# Substitutions in a nanobody directed at a bacterial cold-shock domain

An arginine sits in a loop of the target, a bacterial CSD domain-containing protein, placing a long, positively charged side chain near strands rich in aromatic and aliphatic residues. The binder was a 126-residue nanobody. All structures and binding effects described here were predicted by computation, and none was measured in a laboratory.

Target sequence: MLTGTVHFFEKDEGYGFITPDDDGQDIFVHFSAIKTEGYKTLVEGQRVEFVVAIGKRGPQAVNVHILQ

Starting nanobody: EVQLVESGGGVVQPGGSLRLSCAASGFTFSSHFMYWYRQAAGIERELIASISGKGIKAYVDSVKGRFTISRDNSENTMYLQMNSLRAEDTGLYYCAKPRGSNRYVLIEDNEDMLVWGQGTLVTVSS

This is the structural model for those sequences.
């Protein structure tokens, strides 16, 4: 599991980017990757944990859990 | 100018191993995602592995557990260790990186947003 901070999330489009704590390059995230119950969006500045996988669009965050 | 040069391809039997290298120049290597693609005859290029500047790795399911991507930032070189090779792994293997800013590149729709090497041929045959 990696940790990072939501760089931005477009609520109407259902996607955004996470900046990993140890890497300055943003990772794509889709709302369907959010595993925290009741959440289908993310908010800029939100702390998350995740795994990086390859999707059809390149590297993306999966198994995203919101950290308090 | 950006240059990516692949090497290490060759002919190998099924179950064999090869190690590919990608020598990079013309940009700050340590700060970029790097990618390995492959292309079988008559098929579009397929992204198979990625590695972040600090070594965060990802693979497609078809190569996971058999291939290992790595990088040596002091030598500006990315590697692909390929083990347990199969006939379906035959193809031309390319390294690639995002052109310009890589923050918002959606690779599937924007292959022109990548810089490509010339490729190295891997043939898996008995």
């Amino acid at each position: 599991m990696l940790t990072g901070t939501v760089h931005f999330f477009e609520k109407d489009e259902g996607y955004g980017f996470i900046t990993p704590d140890d890497d300055g390059q943003d990772i794509f995230v889709h709302f369907s990757a959010i595993k925290t119950e009741g959440y289908k969006t993310l908010v800029e500045g939100q702390r998350v944990e995740f795994v990086v996988a390859i999707g059809k669009r390149g590297p993306q965050a999966v198994n995203v859990h919101i950290l308090q | 100018e950006v240059q990516l040069v692949e090497s290490g391809g060759g002919v190998v039997q099924p179950g064999g191993s090869l190690r590919l290298s990608c020598a990079a120049s013309g940009f700050t290597f340590s700060s970029h995602f790097m990618y390995w693609y492959r292309q079988a005859a008559g098929i579009e290029r397929e992204l198979i592995a990625s590695i972040s500047g600090k070594g965060i790795k990802a693979y497609v399911d078809s190569v996971k557990g058999r291939f290992t991507i790595s990088r040596d930032n002091s030598e500006n070189t990315m590697y692909l260790q390929m083990n347990s090779l199969r006939a379906e792994d035959t193809g031309l293997y390319y390294c690639a990186k995002p052109r310009g800013s890589n923050r918002y590149v959606l690779i599937e729709d924007n292959e022109d947003m990548l810089v490509w090497g010339q490729g190295t041929l891997v043939t898996v045959s008995s």

Residues are numbered sequentially along each chain, not by an antibody scheme. Each mutant was made from the template, meaning the best design up to that point. The starting nanobody could not be placed reliably on the target.

1. The K54I/I56F/R103N mutant was predicted to bind worse and was dropped. It made CDR2 more hydrophobic and removed a positive charge from both CDR2 and CDR3. Like the template, it had no dependable pose, so contacts could not explain the decline.

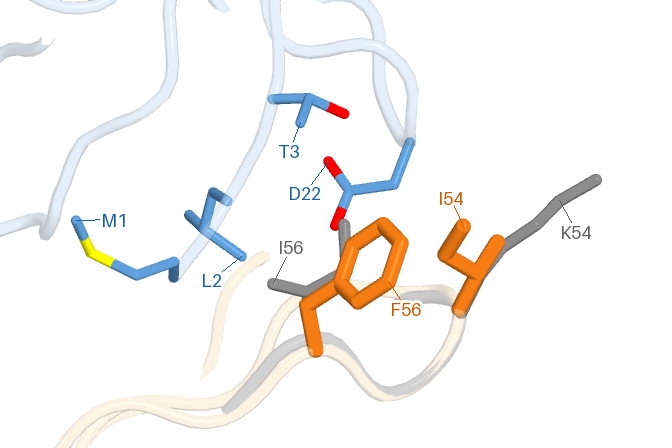
Binder substitutions I56F and K54I with target M1, L2, T3 and D22, showing old side chains in gray, new ones in orange and target residues in blue. Throughout, dashed lines are the polar contacts of just the one model drawn; the description keeps to bonds found in a majority of the models.

2. Relative to the template, A58R weakened the predicted association. A small CDR2 side chain became long and cationic. The position may prefer a compact residue, but no reliable complex was available to support this.

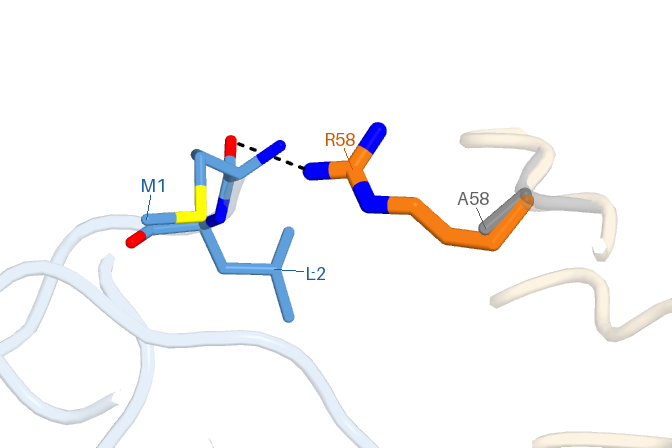
Binder A58R with target M1 and L2.

3. The CDR1 substitution F33D, with S50Y and Y59N in CDR2, left predicted binding about as it was. A defined pose did emerge: binder D33 lay against target Q25 and hydrogen-bonded to its backbone, binder Y50 rested on target V52 and P59, and binder N59 grazed target I54. These contacts brought no net advantage, and the template was unchanged.

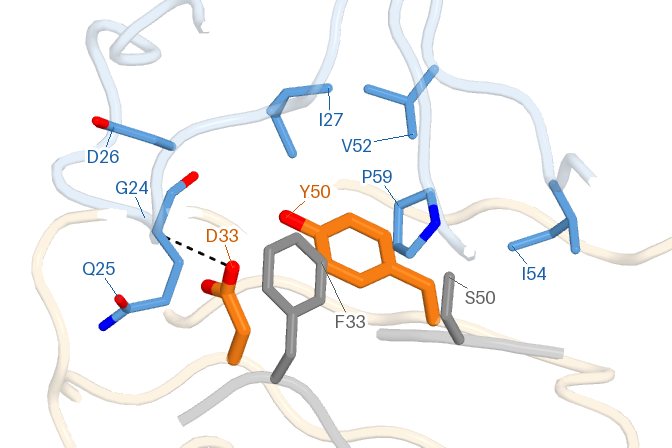
Binder F33D and S50Y with target residues including Q25, V52, I54 and P59.

4. The F33D/Y35F/A58G mutant was computed to bind worse and was discarded. CDR1 gained a carboxylate and lost a hydroxyl, while CDR2 gained a flexible glycine. No clear binding mode emerged to show which mattered.

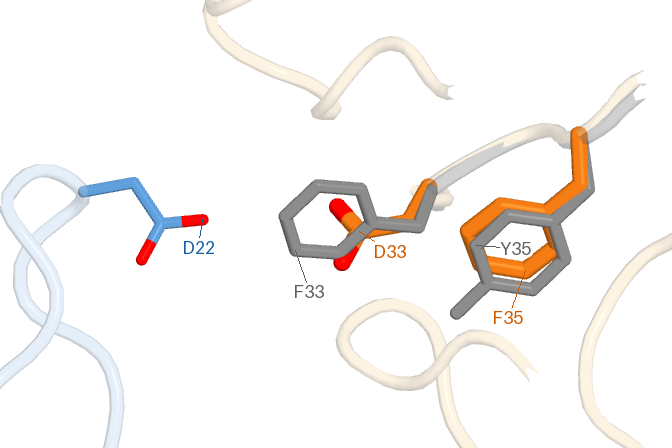
Binder F33D and Y35F with target D22.

5. Compared with the template, A58K, L106D and I107F weakened the modelled association. They added a positive charge to CDR2, and a negative charge and an aromatic ring to CDR3. The orientation on the target was uncertain, leaving the cause unresolved.

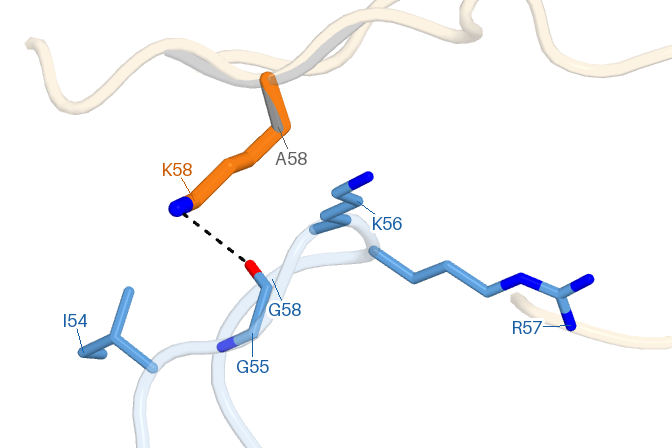
Binder A58K with the target segment from I54 to G58.

6. F33N in CDR1 and R103H in CDR3 of the binder reduced predicted binding. An aromatic ring became a small amide, and arginine became a shorter, mostly neutral histidine. Neither change could be tied to a trustworthy contact.

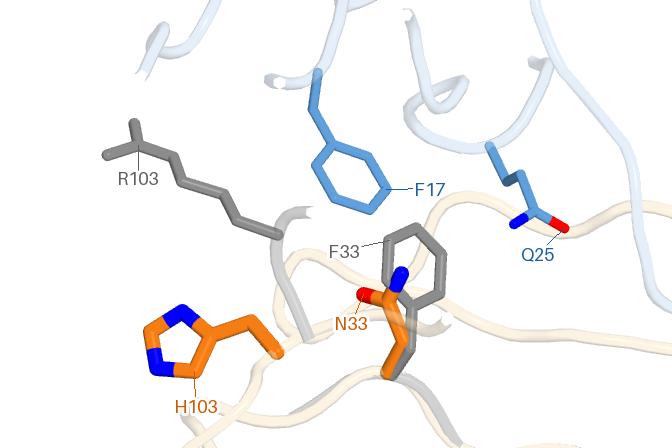
Binder F33N and R103H with target F17 and Q25.

7. The F33P/Y59P mutant was expected to bind worse and was set aside. Proline restricts the backbone and removes its amide hydrogen, so it may have disturbed CDR1 or CDR2, although there was no settled pose to examine.

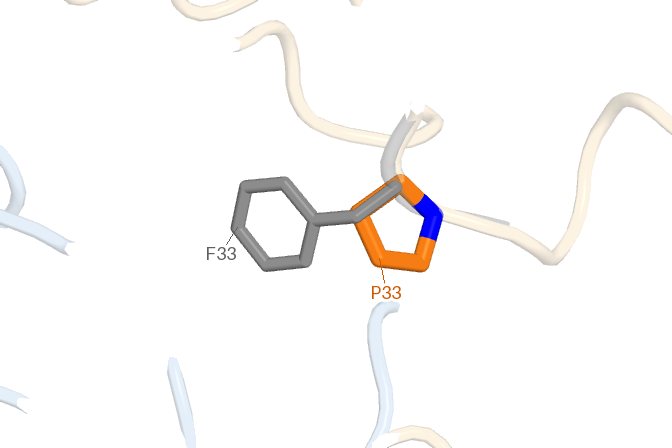
Binder F33P, with no target residue near enough to be drawn.

8. Against the template, S50R weakened the computed association. It put a large cation in place of a small CDR2 hydroxyl group. With neither design convincingly positioned, no particular interaction could be blamed.

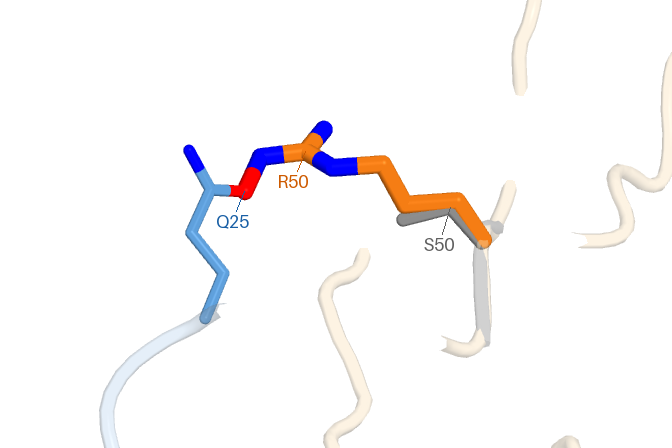
Binder S50R with target Q25.

9. The binder substitutions H32G, S52N and P98D, one in each CDR, lowered predicted binding. Adding a glycine and removing a proline may have loosened the loops, but the complex was too uncertain to tell. The starting nanobody remained the template.

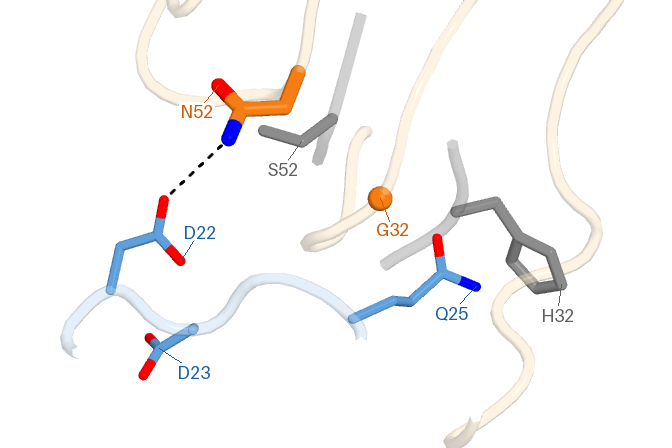
Binder S52N and H32G with target D22, D23 and Q25.

10. The Y104R mutant was predicted to bind better and became the template. Where the tyrosine design had no defined placement, CDR3 now laid R104 against target F8 and F17. A flat, cationic guanidinium group pairs well with aromatic faces, so cation–π attraction was a plausible reason. Because it was made alone, this substitution could be credited with the gain.

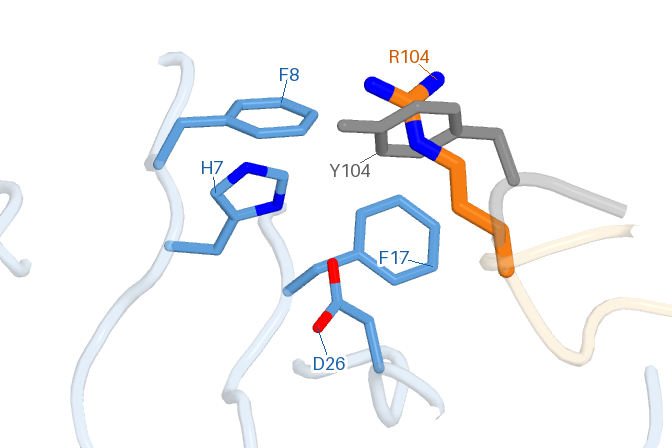
Binder Y104R with target H7, F8, F17 and D26.

11. Relative to the template, F33Y and E108Y strengthened the predicted association, and both were kept. In CDR1, Y33 covered target Q25, I27 and P59 as the phenylalanine had, although a backbone hydrogen bond to Q25 was lost. In CDR3, position 108 exchanged a salt bridge with target R57 for a hydrogen bond between their backbones. That charge pair was apparently dispensable, but the effects of the two substitutions could not be separated.

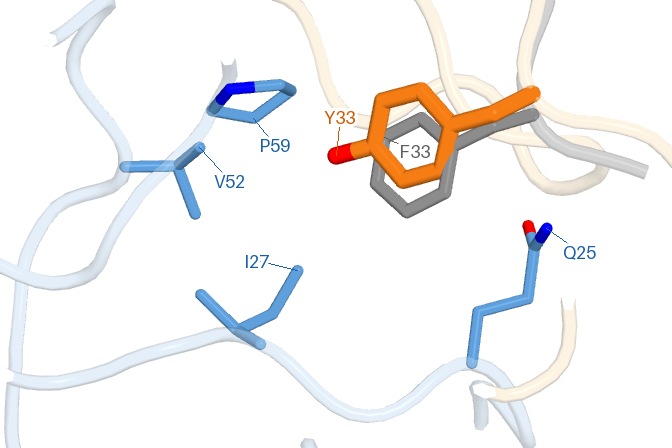
Binder F33Y with target Q25, I27, V52 and P59.

12. K54G in CDR2, with G100K and L106F in CDR3, improved modelled binding, and all three were carried forward. Binder K54 had leaned on target D23, whereas G54 hydrogen-bonded to it through the backbone. Binder L106 had only brushed target R57, while the larger F106 lay against both R57 and F28. Position 100 made no lasting contact in either form. Elsewhere, binder R103 gained contact with target H7, and binder G53 lost its backbone hydrogen bond to target Q25. Fuller coverage of the aromatic surface or a closer CDR2 approach could have accounted for the gain.

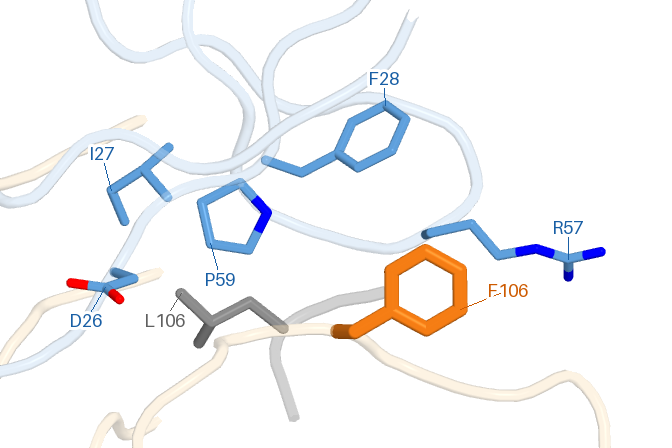
Binder L106F with target D26, I27, F28, R57 and P59.

13. The V105I mutant was computed to bind worse and was dropped. In CDR3, V105 had nestled against target Q25, I27 and P59 and paired its backbone with that of target D26. Isoleucine held none of these contacts steadily, and binder I107 also lost its packing against target R57. So much disruption from an extra methylene group suggested a closely fitted site.

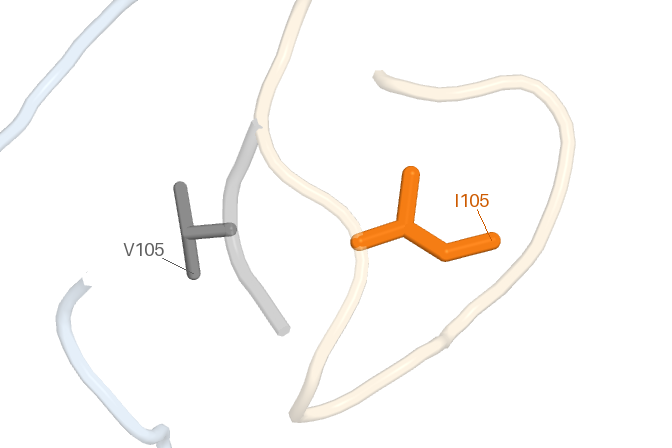
Binder V105I, with no target residue close enough to be shown.

14. Compared with the template, S31H and R103F weakened the predicted association and were not retained. Binder R103 had contacted target H7, hydrogen-bonded to T19, and held D26 through packing, a salt bridge and backbone pairing. Phenylalanine, which has no polar side-chain group, merely skimmed H7 and D26, and binder I107 lost contact with target G58. In CDR1, position 31 went from marginal contact to a backbone hydrogen bond with target Q25, and binder G53 regained its own. These additions probably could not offset the lost arginine network.

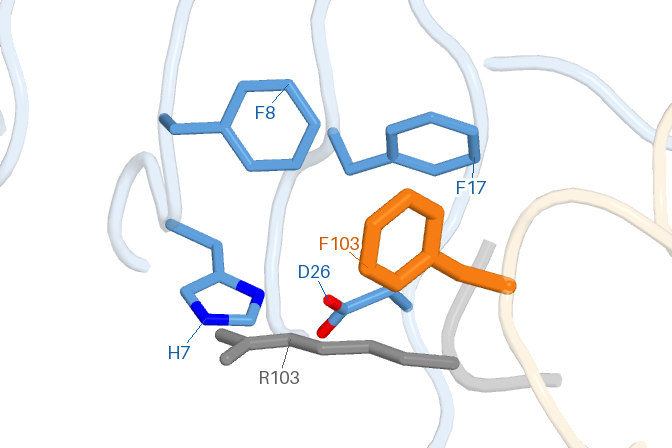
Binder R103F with target H7, F8, F17 and D26.

15. The CDR2 substitution S50R, now made in the current template, greatly weakened predicted binding and was rejected. Serine had sat just within reach of target I54 and P59, whereas the mutant could no longer be placed reliably. A long, charged side chain probably suited this nonpolar patch poorly, consistent with the decline in mutant 8.

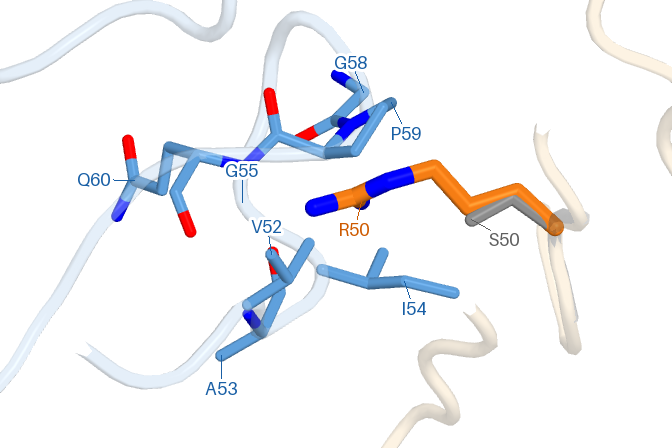
Binder S50R, overlaid on the template's pose, with target residues including V52, I54 and P59.

16. The N102S/F106R/Y108P mutant was predicted to bind better and became the template. Within CDR3, R106 kept the contacts with target F28 and R57 and also reached F17, despite the nearby positive charge of R57. Binder positions 102 and 108 stayed in only glancing contact with target Q25 and R57, respectively, while binder I107 gained a backbone hydrogen bond to R57. Cation–π attraction may have outweighed the repulsion, or proline may have steadied the loop; no substitution was tested alone.

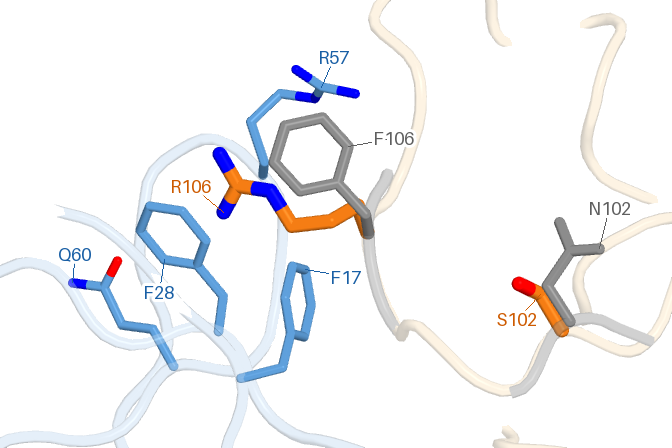
Binder F106R and N102S with target F17, F28, R57 and Q60.

17. Against the template, Y35F, S50H and D109L sharply weakened the computed association and were discarded. The original residues, one in each CDR, had made only light contact: Y35 with target P59, S50 with target I54 and P59, and D109 with target R57. The mutant nevertheless had no dependable pose. Such faint contacts did not explain the size of the loss.

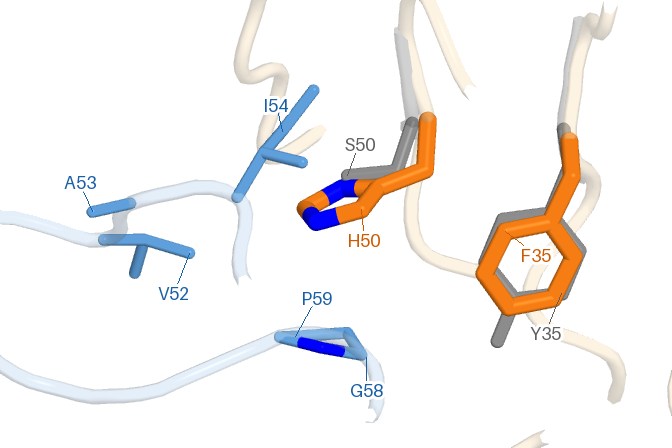
Binder S50H and Y35F with target V52, A53, I54, G58 and P59.

18. The CDR2 substitutions S52T and G53S reduced predicted binding and were not kept. Binder T52 preserved the hydrogen bond to target D23, and S53 hydrogen-bonded to target Q25, which glycine had only grazed. Binder V105 gained contact with target I27, but binder Y33 lost target I27 and P59, and binder R103 lost target H7. The added bulk may have shifted the nanobody, gaining local hydrogen bonds at the expense of packing elsewhere.

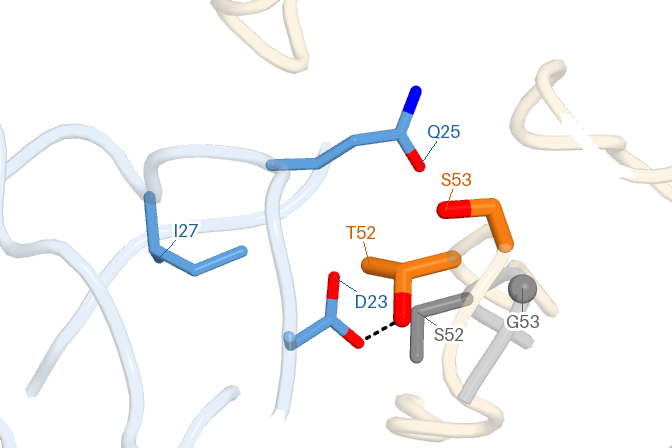
Binder S52T and G53S with target D23, Q25 and I27.

19. The R99K/I107L mutant was expected to bind better and was kept. In CDR3, position 99 had no persistent target contact before or after, and L107 reproduced the isoleucine's backbone hydrogen bonding to target R57 and its packing against R57 and G58. The differences lay elsewhere, as binder Y35 settled onto target P59 and binder V105 onto target I27. Contacts at the substituted positions did not explain the gain, which may have been indirect.

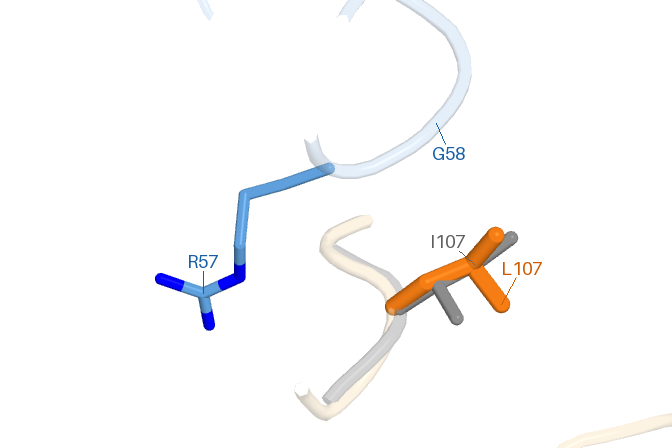
Binder I107L with target R57 and G58.

Mutant 19 was the best design overall, with a confidently modelled interface and far better predicted binding than the starting nanobody. It carried F33Y, K54G, R99K, G100K, N102S, Y104R, L106R, I107L and E108P.

Final nanobody: EVQLVESGGGVVQPGGSLRLSCAASGFTFSSHYMYWYRQAAGIERELIASISGGGIKAYVDSVKGRFTISRDNSENTMYLQMNSLRAEDTGLYYCAKPKKSSRRVRLPDNEDMLVWGQGTLVTVSS

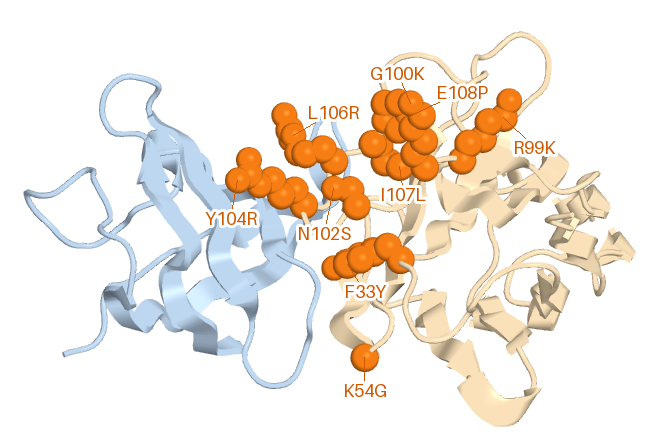
The final complex, with the target in pale blue, the binder in pale orange and side chains that differ from the start as orange spheres.

The predictions favored an interface centred on binder CDR3 positions 103 to 107. Arginine suited position 104, against target F8 and F17, and this was the only gain traced to a single substitution. Arginine also fitted at 106, against target F17 and F28, and at 103, where it engaged target H7, T19 and D26. Position 105 favored valine, with its backbone paired to target D26. An aliphatic residue at 107 lay along target R57 and G58, and binder D109 formed a salt bridge with R57.

Around this core, the best models placed aromatic residues at binder positions 33 and 35, over the target's I27 and P59 patch. Small residues at binder positions 52 to 54 hydrogen-bonded to target D23 and Q25. Binder I56 and A58, with framework L47 and V60, supplied nonpolar cover for target L2, P20 and V52 to I54.

The predictions disfavored isoleucine at binder position 105 and arginine at 50 or 58. Size alone did not explain position 50, since a mutant carrying tyrosine there held level with the start. On the less direct evidence of combined substitutions, they also argued against replacing binder R103 or Y35, placing asparagine or proline at 33, or enlarging binder S52 and G53.